# Mutating a helical minibinder against a bacterial beta-hydroxyacyl-ACP dehydratase

The chemical problem at this site is that greasy and charged surfaces sit side by side. The target, a bacterial beta-hydroxyacyl-ACP dehydratase, presents loops rich in aromatic rings next to strands bearing lysine and arginine, and a binder has to accommodate both.

Target sequence: MRYLLVDRVTGWEAGRFMEGVKNVTLSEDFLEHHFPRFPVMPGSLLVEALAQLAGWLEGAGTGFKSWLLLERVRSVKYYGFALPGDQVALRVEAAGEEEGLRLFKGVAAVEGKRRAVADFAARAVALADYEDPEEQRARFRVLRREAPFPEAMQ

Starting binder, 67 residues: GMSAEEILEFAESLARRAAEDLDLLAETFEMLVDFMDENGLSYEEKKKYLNIFQDLVEDFDDELQAQ

The binder meets the site with its second helix (interface positions 22 to 37) and its third (43 to 62). Each candidate is built on the running best and compared with it. All structures and binding outcomes here come from computation, and none has been measured.

## L50D and D55E

The L50D/D55E variant, set against the starting design, is predicted to be a much weaker binder. Both positions are on the third helix, where L50 rests against target F38 and D55 forms a salt bridge with target R115. The candidate has no reliable modelled placement. A carboxylate beside a phenyl ring is a plausible cost, though the longer acid at 55 may contribute.

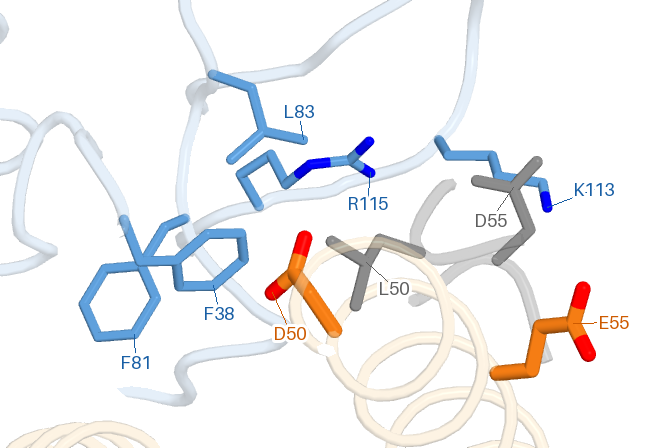
L50D and D55E near target F38, K113 and R115, with old side chains gray, new ones orange and target residues blue. Here and below, any dashes link polar atoms that lie close in one sampled model; the text counts only contacts that most of the models share.

## K47R and D55N

Relative to the running best, K47R with D55N makes a better predicted binder. On the third helix, R47 keeps the lysine's contact with target F38, backbone hydrogen bond to P84 and salt bridge with D86. It gives up L83 but adds a hydrogen bond to the G85 backbone, plausibly because guanidinium offers more donors. N55 stays against target K113 and replaces the R115 salt bridge with a hydrogen bond. Either mutation could be responsible, and both are carried forward.

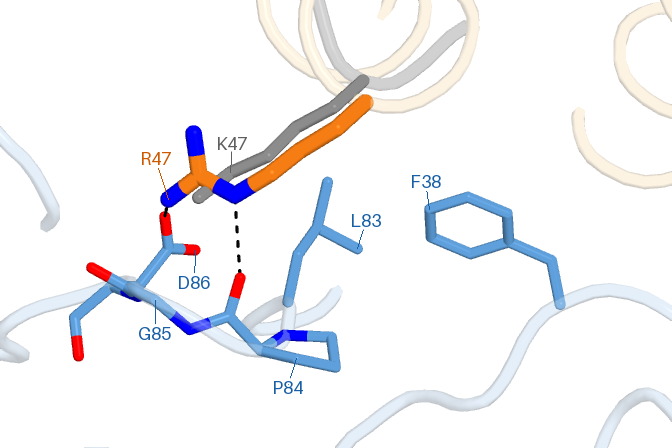
K47R beside target F38, L83, P84, G85 and D86.

## R47F and V57K

Consider R47F with V57K: predicted affinity is greatly lowered. F47 lies against target F38, F81 and L83 but cannot make arginine's polar bonds. K57, farther along the third helix, loses the valine's steady contact with target Y79. The binder also repositions, pulling its L22 and L25 away from target K77, Y78 and Y79. The new hydrophobic contacts apparently cannot make up for these losses.

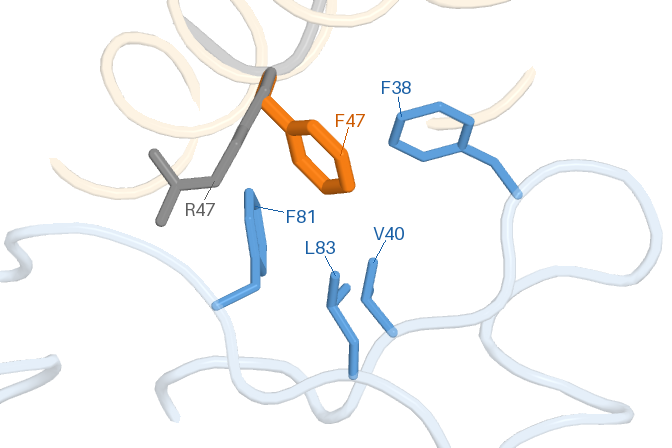
R47F with target F38, V40, F81 and L83, the old binder overlaid on the candidate's pose.

## R47Q and N55H

In silico, R47Q with N55H should lower affinity. Q47 touches target F38 and L83 and still bonds to the P84 backbone, but loses G85 and the D86 salt bridge. H55 stays against target K113 without the hydrogen bond to R115. Lost polar interactions at either position could explain the decline.

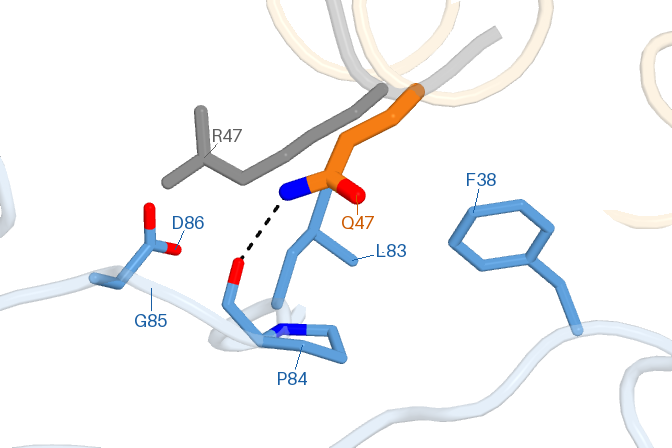
R47Q among target F38, L83, P84, G85 and D86.

## L50Y and E58R

Should L50Y and E58R be adopted, the target is expected to be held far more weakly. The third helix's E58 normally touches target Y79 and K113 and binds R114 through both a salt bridge and a backbone hydrogen bond. Arginine would bring positive charge to that basic strand, while Y50 might crowd target F38. Both explanations are inferences, since no dependable pose emerges.

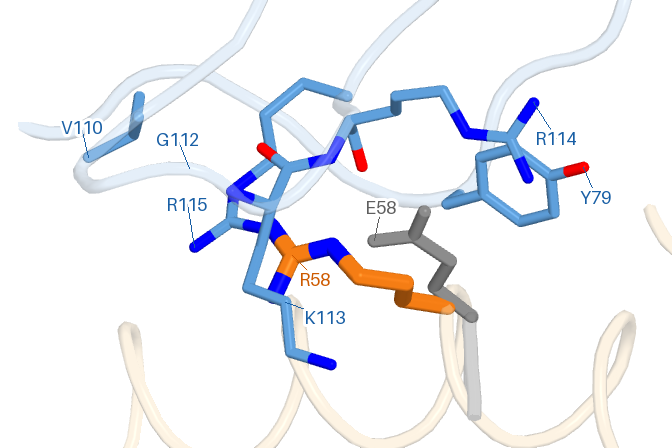
E58R overlaid on the earlier design's pose, near target Y79, K113, R114 and R115.

## L22M and Y43K

The L22M/Y43K variant is a much weaker predicted binder than the running best. On the second helix, M22 contacts target Y79 where leucine contacts K77. On the third, K43 only grazes target F38, which the tyrosine lies against, and binder R47 loses contact with target G85. Removing an aromatic neighbour from F38 may be costly, though M22 could share the blame.

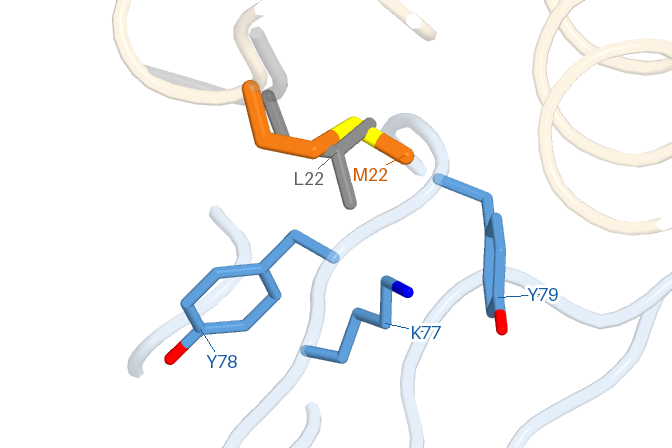
L22M next to target K77, Y78 and Y79.

## Q54M and V57A

Relative to the running best, Q54M with V57A gives a poorer binder in the model. Q54, midway along the third helix, touches target G80, F81 and R115 and hydrogen-bonds to the F81 backbone. Methionine adds contact with Y79 and L83 but loses that bond, while the small A57 hardly reaches Y79. The extra nonpolar contact at 54 seems insufficient compensation.

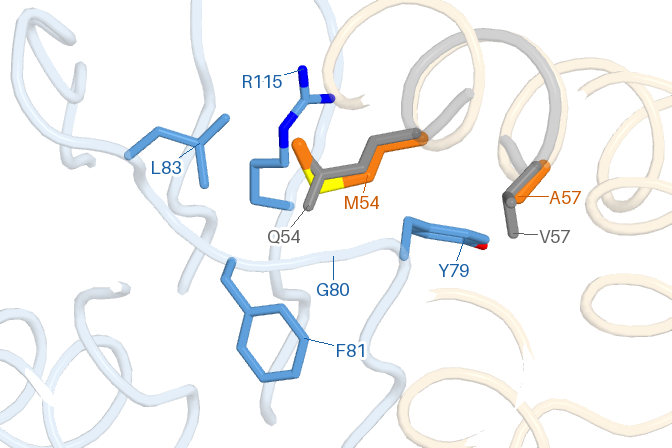
Q54M and V57A facing target Y79, G80, F81, L83 and R115.

## F29D and K46P

Take F29D with K46P: computed affinity falls steeply. F29, on the second helix, sits among target F35, V40, F81 and L83, and K46 flanks target F38. The model cannot place this candidate with confidence. Aspartate would put charge in a hydrophobic cluster and proline could distort the third helix, so either might be enough.

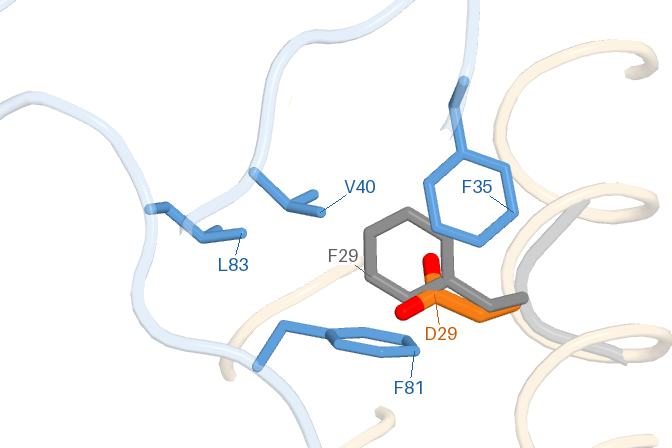
F29D overlaid on the earlier design's pose, among target F35, V40, F81 and L83.

## L25R and F29V

In silico, L25R with F29V should sharply lower affinity. L25 lies along target Y78, Y79 and G80, one helical turn from F29. No trustworthy pose results, perhaps because adding charge at one position and shrinking the other undermines the second helix's nonpolar face.

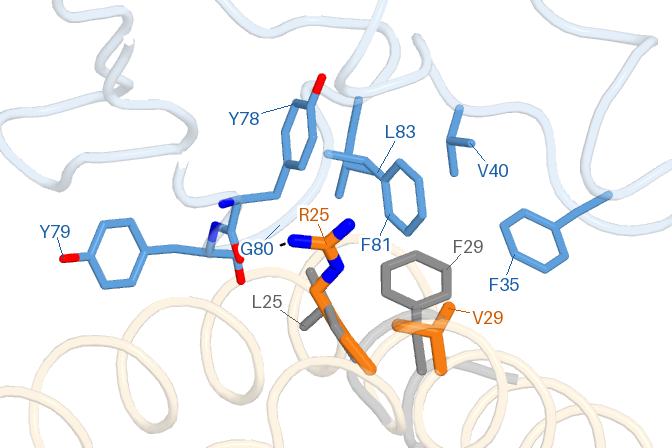
L25R and F29V near target F35, V40, Y78, Y79, F81 and L83.

## V57A and D62E

With V57A and D62E, the target is predicted to be held much more weakly. A57 has no consistent contact with target Y79, while E62, late in the third helix, preserves the salt bridge to target R114. Losing the valine's cover of Y79 is the visible change, but the contacts do not explain why this pairing fares worse than V57A with Q54M.

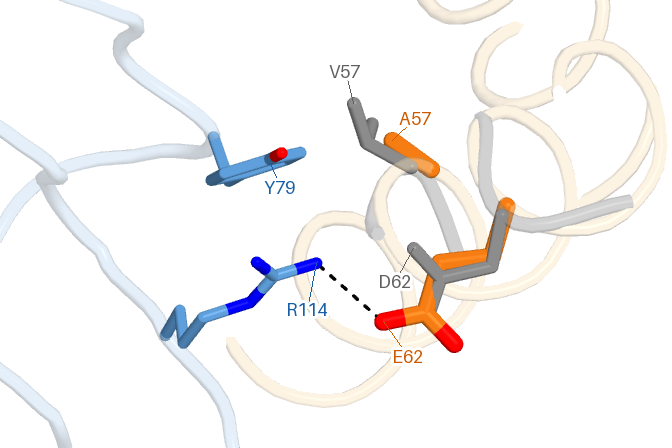
D62E and V57A with target Y79 and R114.

## L25R and A26T

Set against the running best, the L25R/A26T variant is a far weaker binder by prediction. R25 still touches target Y78, Y79 and G80 and also reaches F81, while T26 touches target F35 just as alanine does. The contacts alone do not account for the drop. Partly burying arginine's charge could be the cost.

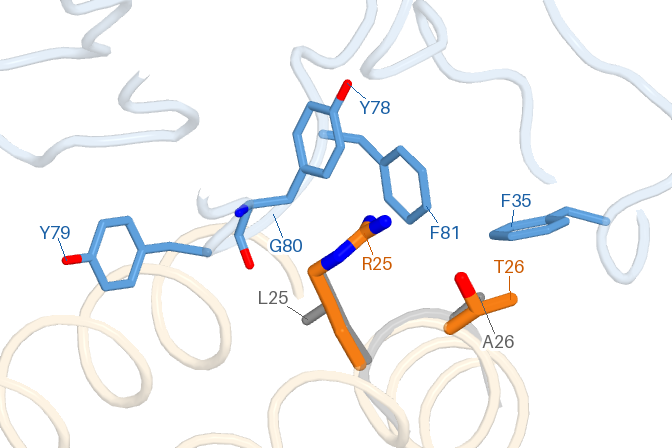
L25R and A26T against target F35, Y78, Y79, G80 and F81.

## Y43V and Q54P

Y43V with Q54P makes a much poorer predicted binder than the running best, and its placement is uncertain. Valine offers target F38 less surface than tyrosine does. Proline cannot supply glutamine's hydrogen bond to the target F81 backbone and may kink the third helix.

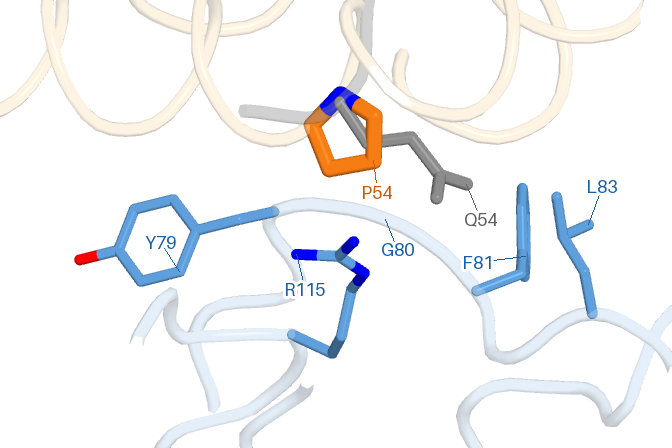
Q54P near target Y79, G80, F81, L83 and R115.

## L22F and F29M

Consider L22F with F29M: modelled affinity is lowered. F22 keeps target K77 and adds Y79, but M29 retains only F81 from the hydrophobic cluster, and binder L25 loses target G80. A flexible methionine probably fills this space less well than a broad ring.

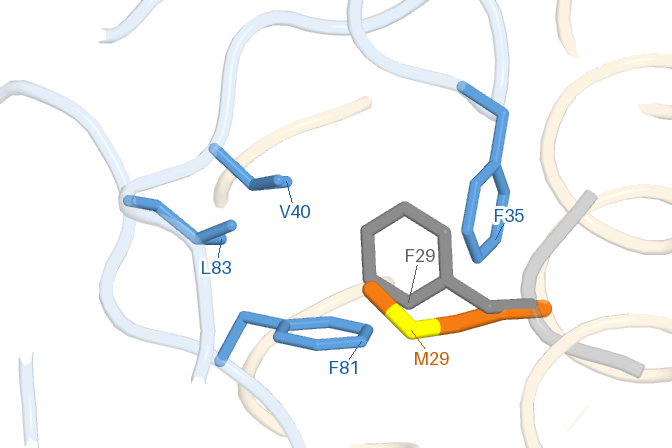
F29M among target F35, V40, F81 and L83.

## F29T and Y43L

In silico, F29T with Y43L should reduce affinity. T29 reaches target F35 and F81 but not V40 or L83, while L43 maintains contact with target F38. An underfilled cluster around position 29 is a likely cause, although the leucine's effect cannot be separated out.

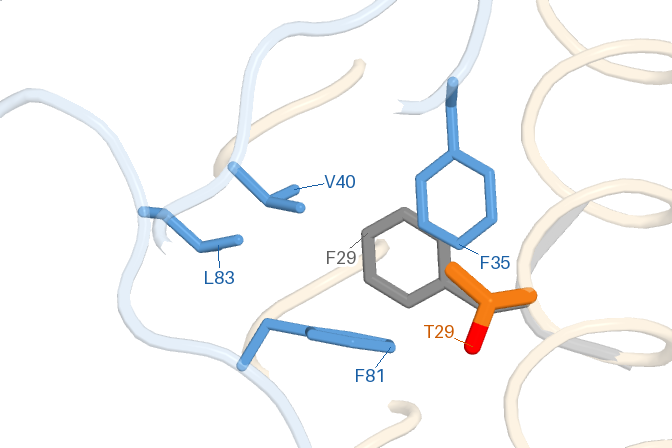
F29T with target F35, V40, F81 and L83.

## R47V and E58Y

Should R47V and E58Y be adopted, the predicted grip on the target weakens greatly. V47 keeps only target F38. Y58 leaves R114 for target V73, S75 and V76 and bonds to the R74 backbone. The binder settles differently, with its L22 and L25 losing target K77, Y78 and Y79. This suggests that the original charged residues help hold it in register.

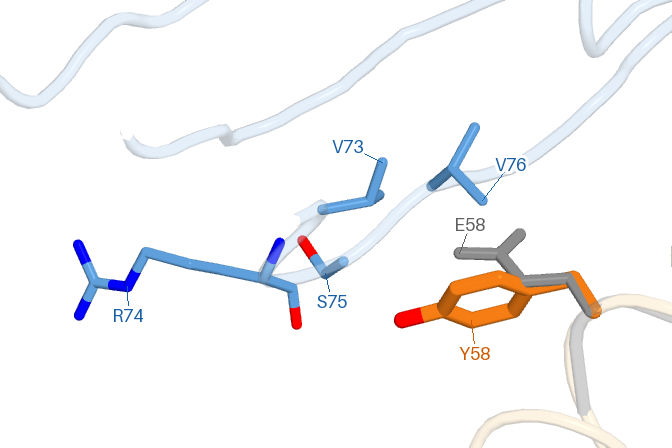
E58Y with target V73, R74, S75 and V76, the old binder overlaid on the candidate's pose.

## F29I and E58R

The F29I/E58R variant is computed to be a much weaker binder than the running best, with no well-defined pose. Isoleucine is hydrophobic but lacks the ring's reach across target F35, V40, F81 and L83. R58 again replaces an acid facing target R114, so repulsion may compound poorer packing.

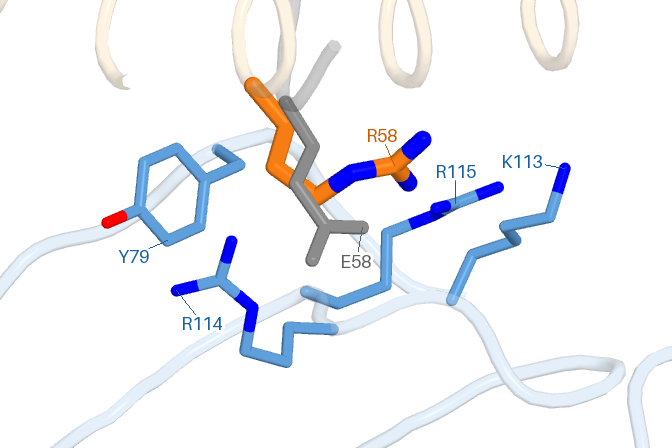
E58R near target Y79, K113, R114 and R115.

## F29H and R47L

Relative to the running best, F29H with R47L gives a far poorer modelled binder. The smaller, more polar H29 touches only target F35. L47 contacts target F38 and L83 but forfeits the polar bonds. As with phenylalanine or valine at 47, the binder moves and its L22 and L25 lose their hold around target Y78, hinting that polar bonds at 47 help set the pose.

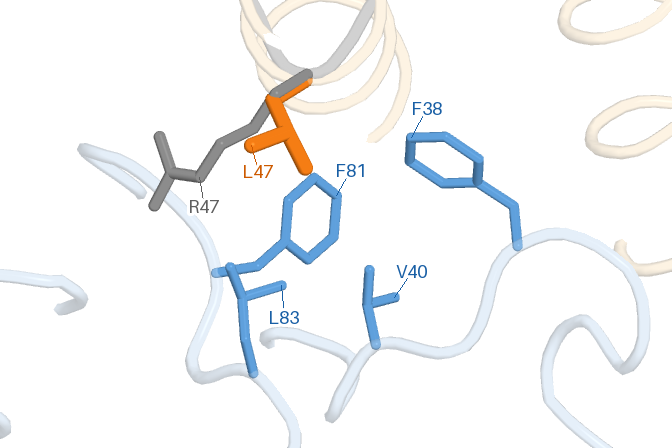
R47L with target F38, V40, F81 and L83, the old binder overlaid on the candidate's pose.

## L22I and V33L

Take L22I with V33L, both on the second helix: predicted affinity goes down. I22 touches target Y78 instead of K77. L33 keeps target F38 and adds F35, but binder D34 loses its salt bridge with target R37. The extra bulk may disturb the fit against this loop.

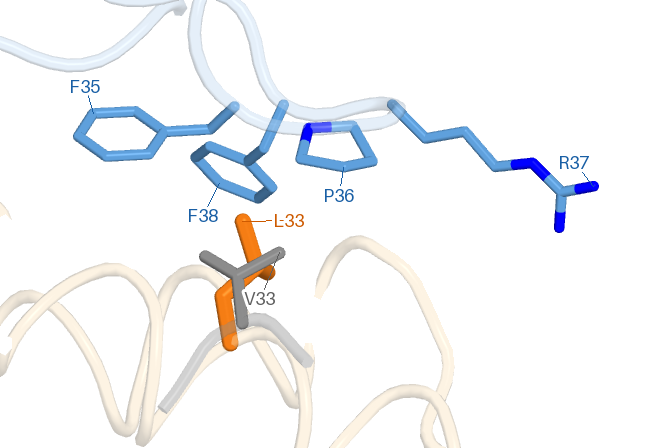
V33L beside target F35, P36, R37 and F38.

## L22Q and D61S

In silico, L22Q with D61S should raise affinity. Q22 stays against target K77 and adds hydrogen bonds to the backbone of V76 and Y78, which a leucine side chain cannot make. S61, late in the third helix, still touches target Y79 but gives up aspartate's hydrogen bond to it and the salt bridge with K77.

Elsewhere, binder V33 gains contact with target R37, binder R47 loses target G85, and binder D59 loses its salt bridge with target K113. Pairing an amide with exposed strand backbone plausibly outweighs these losses, though neither mutation is tested alone. Both are kept.

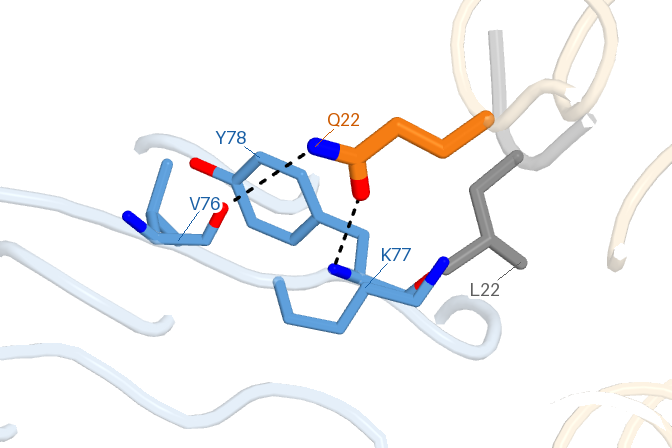
L22Q alongside target V76, K77 and Y78.

## The design with L22Q, K47R, D55N and D61S

This candidate is the overall best. It is predicted to bind better than the starting design, and its interface is modelled with confidence.

Final sequence: GMSAEEILEFAESLARRAAEDQDLLAETFEMLVDFMDENGLSYEEKRKYLNIFQNLVEDFSDELQAQ

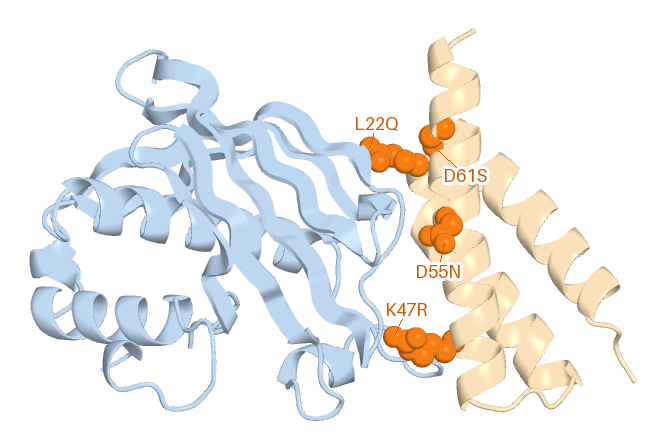
The whole complex, target pale blue and binder pale orange, with L22Q, K47R, D55N and D61S as orange spheres.

## What this target wants from a binder

Mutations come in pairs throughout, so individual preferences are inferred. The predictions favor a hydrophobic centre: binder F29 in the target's F35/V40/F81/L83 cluster, binder L25 and V57 against target Y79, and binder V33, Y43 and L50 around target F38.

Around that centre, they favor polar side chains that reach target backbone: Q22 to V76 and Y78, R47 to P84 (with a salt bridge to D86), and Q54 to F81. Binder E58 and D62 supply negative charge for target R114. Neutral N55 and S61 appear in the improved candidates, so not every salt bridge seems necessary.

The predictions argue against replacing the ring at binder position 29, shrinking 57, putting charge on the nonpolar face, or placing proline in the third helix. They also disfavor a positive charge at 58 and trading the polar bonds at 47 or 54 for hydrophobic contact.